# Replacements in a minibinder against a Sphingomonadaceae (2Fe-2S)-binding protein

Target, a (2Fe-2S)-binding protein or possibly one domain of it: MSDFSFTPVLPLADLAEGTAVPVAPRGEAVLLCMDEGVVYAIENRCSHLSESLASGKIKWGCIACPIHGARFDLATGEALSGPAKKTIRSFAVRIRDGMIEIASNI

Starting minibinder, 77 residues: QRELEIDGLRVEARLRRLNSGSLVVKAVIILPSGRRVTFVFAEKNGKIIVQVPDTPDGEDIALRYARRILEELKRQQ

Co-folded model of the target and the binder:
């Protein structure tokens, strides 16, 4: 089921703990985040003013938008606090052959 | 953090409830070899919505155990 849905987007070695790396599979703005050894993939756009989340602070499964501090859950994309109200997209992630893959149905 | 046992495997897990009612779980399954499989999953409206495995073969293990880990965490509340 999931194999034909996944697209490689970044070598795992290129994503360091506590960091976020923007990727653009098929032009879609996606942010890969590493927190406590787990890779997440979310829409790289804060739902408040469509700002990039790439410089946001990552802490315990959440990322904070650098502009107005809207926080999103990394696993679900749900808005947790701050001015953003709408869930941003989250993407299924797997690791294959040293590559981070996300679901291709984004 | 909670410690669980499922099928003789030691499991370390943390559960967080979001304002929406969604549950987010970070889990570590400790295999008989001592290898640790770390993953995160979420549950909303009775369905496991997102799994974020940390290794390729760990995905299969995570999918096998995610629901059982969640049910055990709920029982221990």
């Amino acid at each position: 089921m999931s194999d034909f849905s996944f697209t490689p987007v970044l070598p795992l070695a290129d994503l360091a703990e506590g960091t976020a790396v923007p990727v653009a599979p098929r032009g879609e703005a996606v942010l890969l985040c590493m927190d406590e050894g787990v890779v997440y993939a979310i829409e790289n756009r804060c739902s408040h003013l469509s700002e990039s989340l790439a410089s946001g602070k990552i802490k315990w499964g959440c990322i904070a938008c650098p502009i107005h501090g809207a926080r999103f859950d990394l696993a679900t994309g749900e808005a947790l606090s701050g001015p953003a109200k709408k869930t941003i997209r989250s993407f299924a992630v797997r690791i294959r052959d040293g590559m981070i893959e996300i679901a291709s149905n984004i | 953090q909670r410690e669980l046992e499922i099928d003789g495997l030691r499991v370390e897990a943390r559960l967080r409830r979001l304002n929406s009612g969604s549950l987010v779980v970070k889990a570590v399954i400790i295999l008989p070899s001592g290898r640790r499989v770390t993953f995160v999953f979420a549950e909303k409206n009775g369905k496991i919505i997102v799994q974020v495995p940390d290794t390729p073969d760990g995905e299969d293990i995570a999918l096998r155990y995610a629901r059982r880990i969640l049910e055990e965490l709920k029982r221990q509340q």

The site combined target strands with loops rich in acidic residues. Binder R14 and K26 paired with target E36, binder R16 with target D73, and binder S20 and S22 with target E78. Binder V40 rested on a hydrophobic patch formed by target V38 and Y40.

All structures were computed, and every verdict on binding reflects a prediction about the interface rather than a measurement. Each round began from the current lead, the best design up to that point, and was compared with it.

## Round 1: V40I + Q51A

Binder V40 lay against target V38 and Y40, while binder Q51 grazed target V93. The variant scored below the starting design. It could not be placed reliably on the target, so crowding by the larger isoleucine was only a possibility.

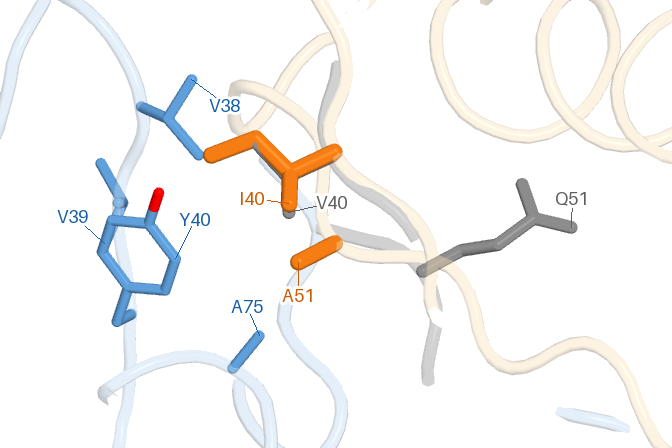
V40I + Q51A overlaid on the earlier pose near target V38, Y40 and A75, with old side chains gray, new ones orange and target residues blue. Each close-up shows one of several predicted models, with close polar atoms joined by dashes; the text follows the consensus of the predictions, so the two can differ.

## Round 2: R16Y + K26R

Binder R16 formed a salt bridge with target D73, and binder K26 held both the side chain and backbone of target E36. The replacements were predicted to impair binding. No dependable complex emerged, but tyrosine lacks the charge needed for the D73 bridge.

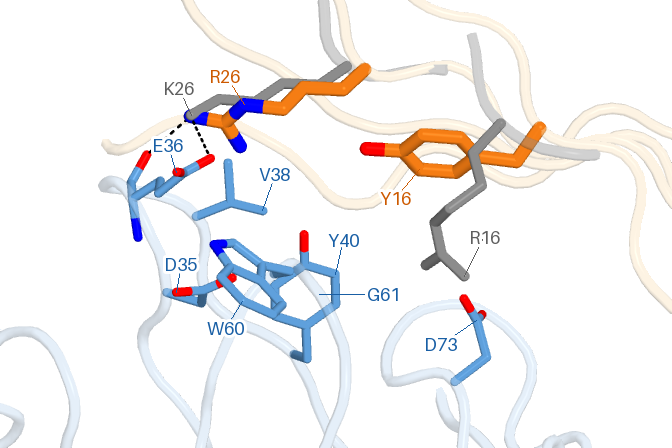
R16Y + K26R with target E36, W60 and D73.

## Round 3: V24A + E59D

Binder V24 lightly touched target D73, A75 and T76, and binder E59 paired with target R96. Shortening both side chains was expected to hurt. The binding mode was uncertain, though reduced reach was a plausible cause.

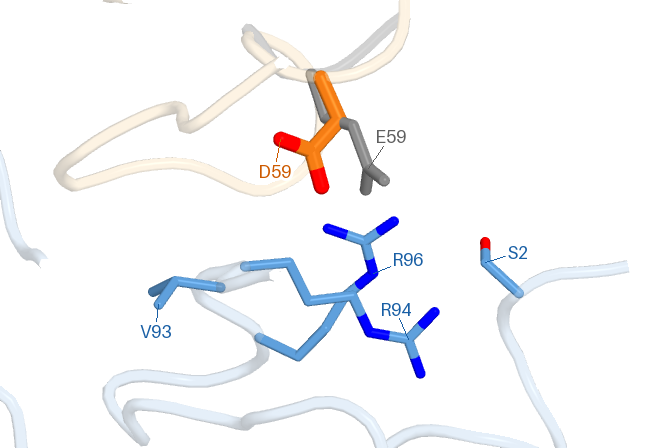
E59D overlaid on the earlier pose near target R94 and R96.

## Round 4: V24L + V52A

Both binder valines made marginal contacts, V24 with target D73, A75 and T76, and V52 with target V93. This pair scored below the current lead. With no trustworthy placement, contacts could not explain why.

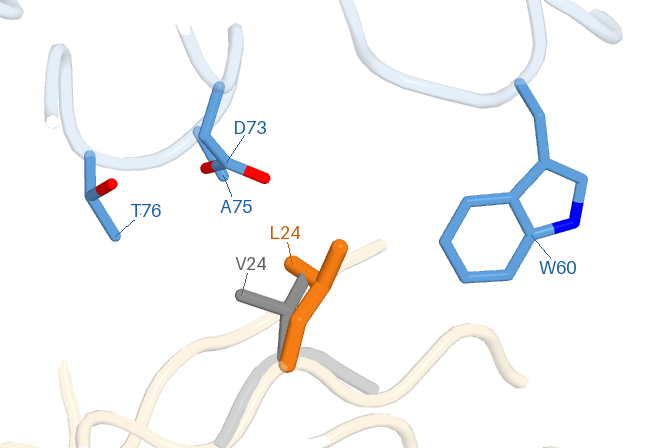
V24L superimposed on the earlier pose beside target D73, A75 and T76.

## Round 5: R14S + K26H

Binder R14 and K26 both formed salt bridges with target E36. Replacing them together was predicted to impair binding. The new interface was unresolved, but serine and a mostly neutral histidine would probably leave E36 without a charged partner.

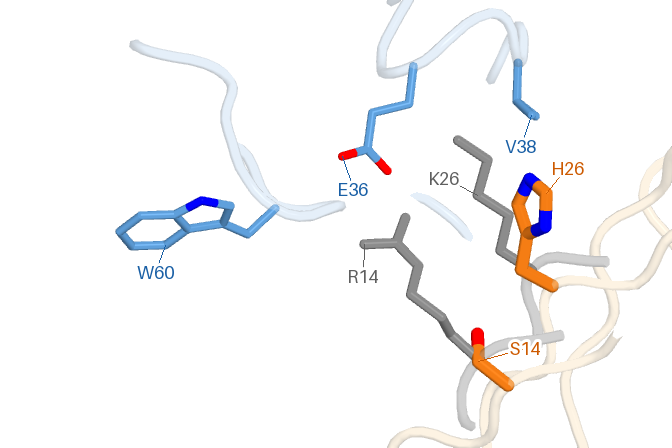
R14S + K26H with target E36, V38 and W60.

## Round 6: L18N + Q51F

Binder L18 sat in a loop against target D73, T76 and E78, and binder Q51 skimmed target V93. The result scored below the current lead. Its position on the target was unclear; lost nonpolar contact or the bulk of phenylalanine could have been responsible.

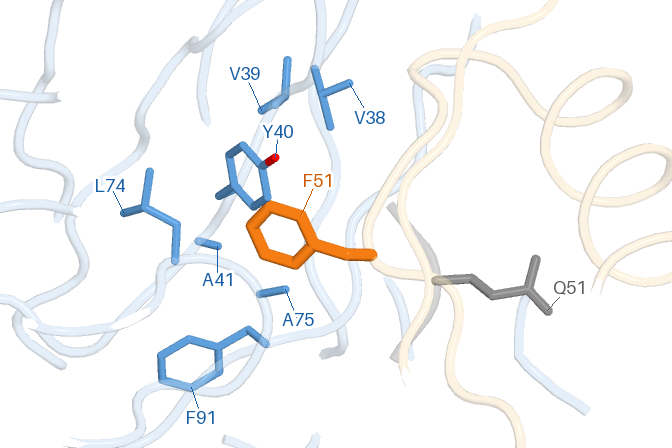
Q51F overlaid on the earlier pose among target Y40, A75 and F91.

## Round 7: R14D + S20D

Binder R14 paired with target E36, while binder S20 hydrogen-bonded to target E78. The two aspartates were expected to hurt. No reliable arrangement was found, consistent with repulsion between the new carboxylates and the target's glutamates.

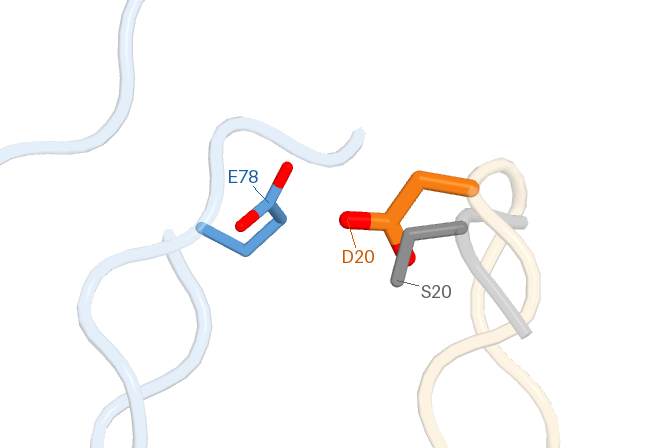
S20D beside target E78.

## Round 8: R16K + Q51G

Binder R16 bridged to target D73, and binder Q51 just reached target V93. The variant scored below the current lead, and its contacts were uncertain. Lysine keeps the charge but may have lacked arginine's reach, while glycine may have loosened the binder's fifth strand.

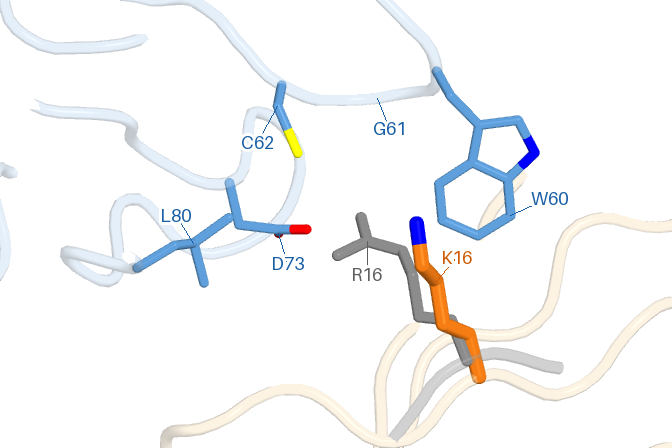
R16K superimposed on the earlier pose near target W60, G61 and D73.

## Round 9: S22G + E59Y

Binder S22 hydrogen-bonded to target E78, and binder E59 made a salt bridge with target R96. These replacements were predicted to impair binding, leaving the starting design as the current lead. The model gave no firm placement, but both polar groups behind those contacts were gone, and either may have mattered.

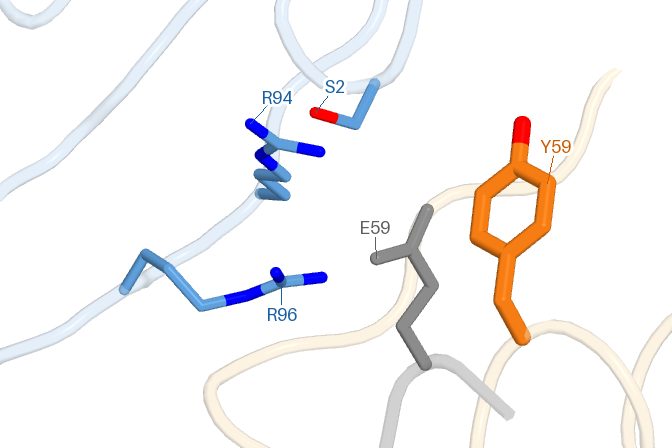
E59Y with target S2, R94 and R96.

## Round 10: K26R + P53L

Binder K26 held target E36 through a salt bridge and a hydrogen bond to its backbone. Binder P53, in the fifth strand, brushed target I95. The variant scored above the starting design and became the current lead.

Binder R26 kept only the bond to the E36 backbone, while binder L53 settled against target G37. Unlike proline, leucine has a backbone NH, which may have favored pairing with the target strand. K26R had also appeared in round 2, which hinted at a role for P53L, but neither replacement was tested alone.

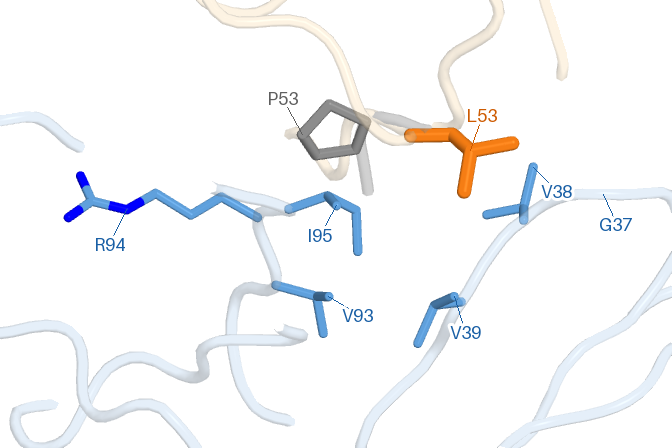
P53L with target G37, V93, R94 and I95.

## Round 11: R26K + V40L

Binder R26 bonded to the backbone of target E36, and binder V40 covered target V38 and Y40. The combination was expected to hurt. It yielded no credible complex. As in round 1, a larger residue at 40 may have fitted poorly, though the return to lysine could also have contributed.

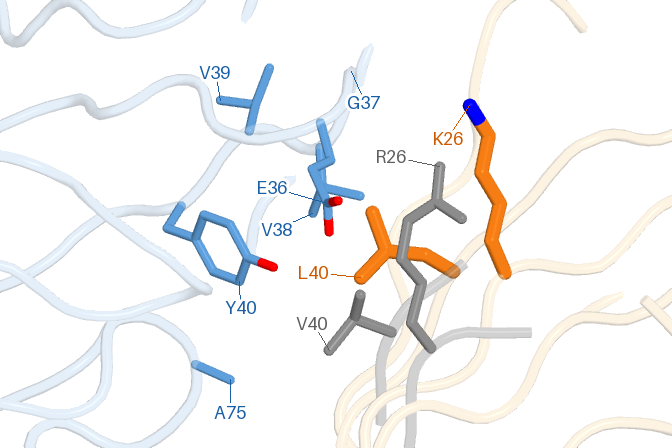
R26K + V40L with target E36, V38 and Y40.

## Round 12: R16H + E59I

Binder R16 still paired with target D73, whereas binder E59 now leaned on target M1. The variant scored far below the current lead. Its geometry was uncertain, but a short, mostly uncharged histidine was probably a poor partner for D73.

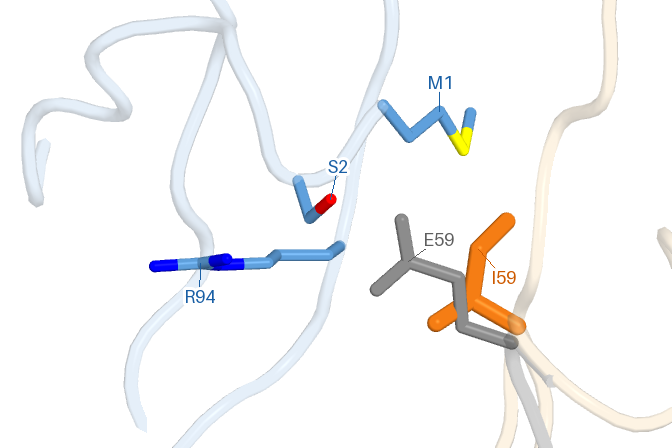
E59I overlaid on the earlier pose near target M1, S2 and R94.

## Round 13: A42V + D54N

Binder A42 had only a glancing contact with target T76, as did binder D54 with target I95. The pair was predicted to improve binding, and both replacements were carried forward.

Binder V42 now pressed against target T76. Binder N54 hydrogen-bonded to the backbone of target G37 and rested on target I95. The unchanged binder Q51 also moved against target A75, bonding to its backbone and to target S90. Valine plausibly filled a gap, while asparagine offered a hydrogen-bond donor that aspartate lacks.

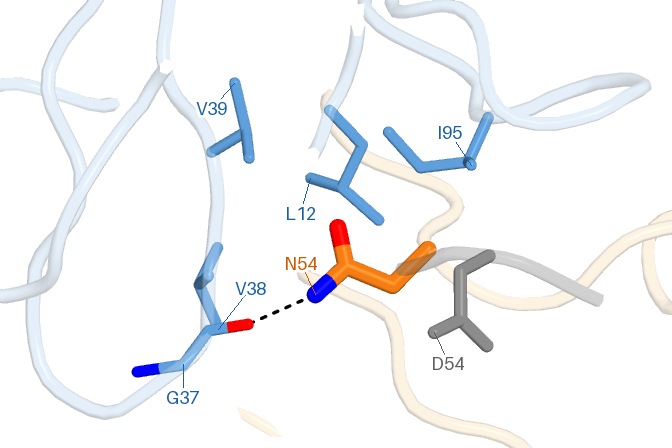
D54N with target G37, V39 and I95.

## Round 14: L18F + K47R

Binder L18 lay across target D73, T76 and E78, while binder K47 had no consistent partner on the target. This variant scored far below the current lead.

Binder F18 touched target D73, E78 and L80, and binder R16 gained a bond to the backbone of target W60. However, binder V52 lost its contact with target V93, and binder L53 lost its backbone bond with target I95. The ring may have shifted the binder at the expense of strand pairing.

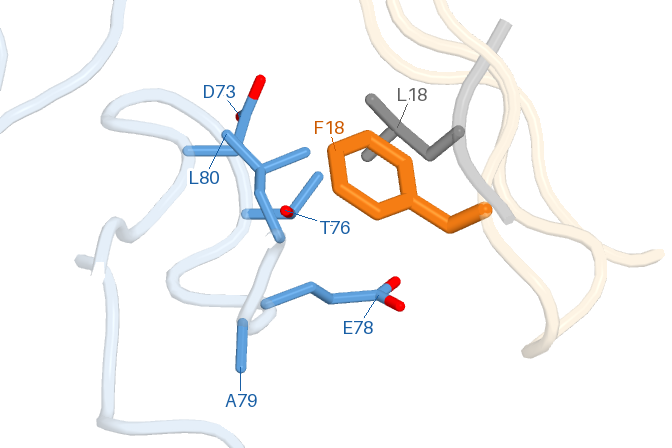
L18F with target D73, T76, E78 and L80.

## Round 15: V24Y + Q51A

Binder V24 grazed target D73, A75 and T76. Binder Q51 by now hydrogen-bonded to target S90 and the backbones of target A75 and F91, and its own backbone paired with target V93. The replacements were expected to hurt greatly. No reliable structure resulted, but alanine could not supply the side-chain bonds, and tyrosine may have been too bulky.

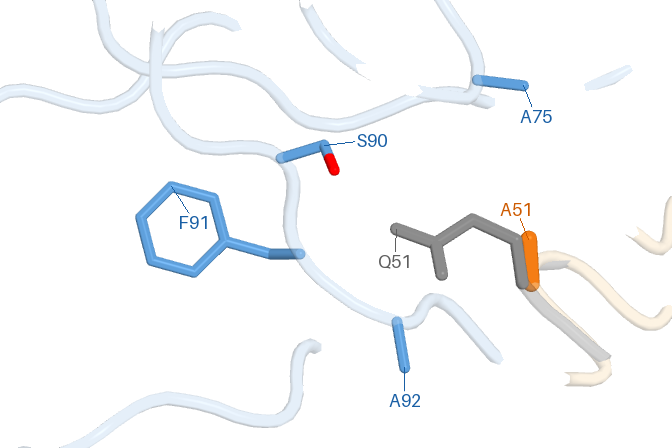
Q51A superimposed on the earlier pose beside target A75, S90 and F91.

## Round 16: R14Y + Q51L

Binder R14 bridged to target E36, and binder Q51 held its network with target A75, S90, F91 and V93. The changes were predicted to impair binding.

Binder Y14 found no lasting contact. Binder L51 still touched target A75 and kept the backbone pairing with target V93, but the side-chain hydrogen bonds disappeared, as did the bond from binder S22 to target E78. Nonpolar contact apparently could not make up for these polar losses.

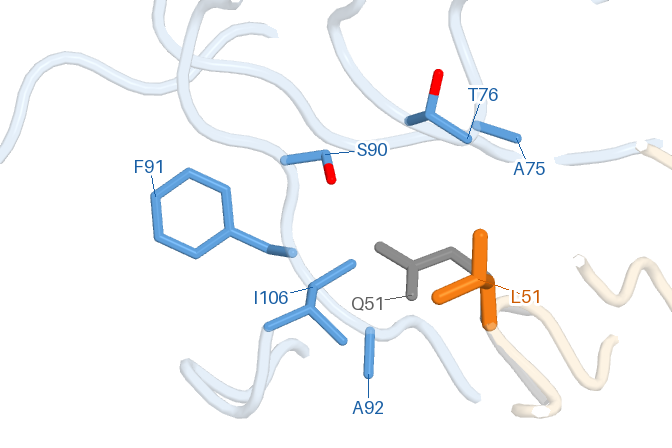
Q51L with target A75, S90 and F91.

## Round 17: L18E + N54D

Binder L18 rested on target D73, T76 and E78, while binder N54 engaged target G37 and I95. The variant fell far below the current lead in score and had no well-defined placement. Glutamate was probably repelled by the target's nearby acids, and aspartate removed a side-chain donor.

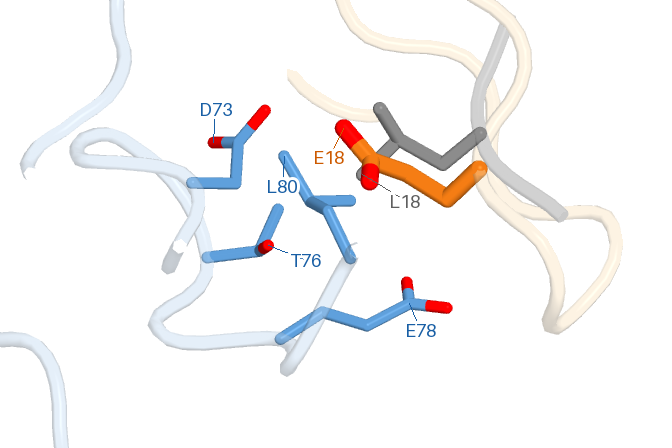
L18E with target D73, T76 and E78.

## Round 18: L18P + L63R

Binder L18 contacted target D73, T76 and E78, and binder L63, in the helix, made no persistent contact. The pair was predicted to improve binding greatly and became the current lead.

Binder P18 stayed against target D73 and E78, while binder R63 only brushed target M1. Elsewhere, binder V24 closed onto target A75, binder L53 met target R94, and binder N54 bonded to the backbone of target V39. A compact, rigid proline may have let the sheet sit closer, although the two replacements' effects were not separated.

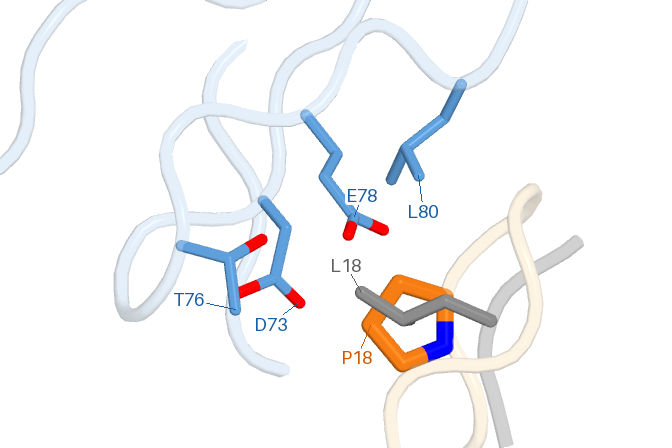
L18P with target D73, T76, E78 and L80.

## L18P + K26R + A42V + P53L + D54N + L63R

The best design was that of round 18, which also carried the replacements from rounds 10 and 13. It scored far above the start, with a confidently predicted interface.

Final sequence: QRELEIDGLRVEARLRRPNSGSLVVRAVIILPSGRRVTFVFVEKNGKIIVQVLNTPDGEDIARRYARRILEELKRQQ

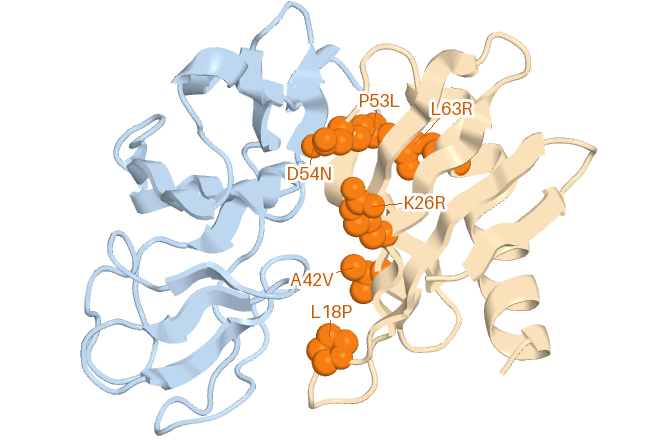
The whole final complex, with the target pale blue, the binder pale orange and side chains that differ from the start as orange spheres.

## What this target wants from a binder

Because replacements came in pairs, preferences at single positions are inferences. The predictions favored a binder strand paired with the backbone of target V93 and I95. Along that stretch of the binder, they favored glutamine at 51 for bonds to target A75, S90 and F91, nonpolar valine and leucine at 52 and 53, and asparagine at 54 for the backbone of target G37 and V39.

Around the acidic loops, they favored positive charges and hydrogen-bond donors: binder R14 and R26 at target E36, binder R16 at target D73, and binder S20 and S22 at target E78. Compact nonpolar residues completed the fit, with binder P18 against target D73 and E78, binder V24 and V42 against target A75 and T76, and binder V40 against target V38 and Y40.

The predictions disfavored variants that put acids beside the target's acids, enlarged binder positions 18, 24 or 40, or gave up binder R14, R16, Q51 or E59. Even conservative replacements such as R16K and V40I appeared only in variants expected to bind less well.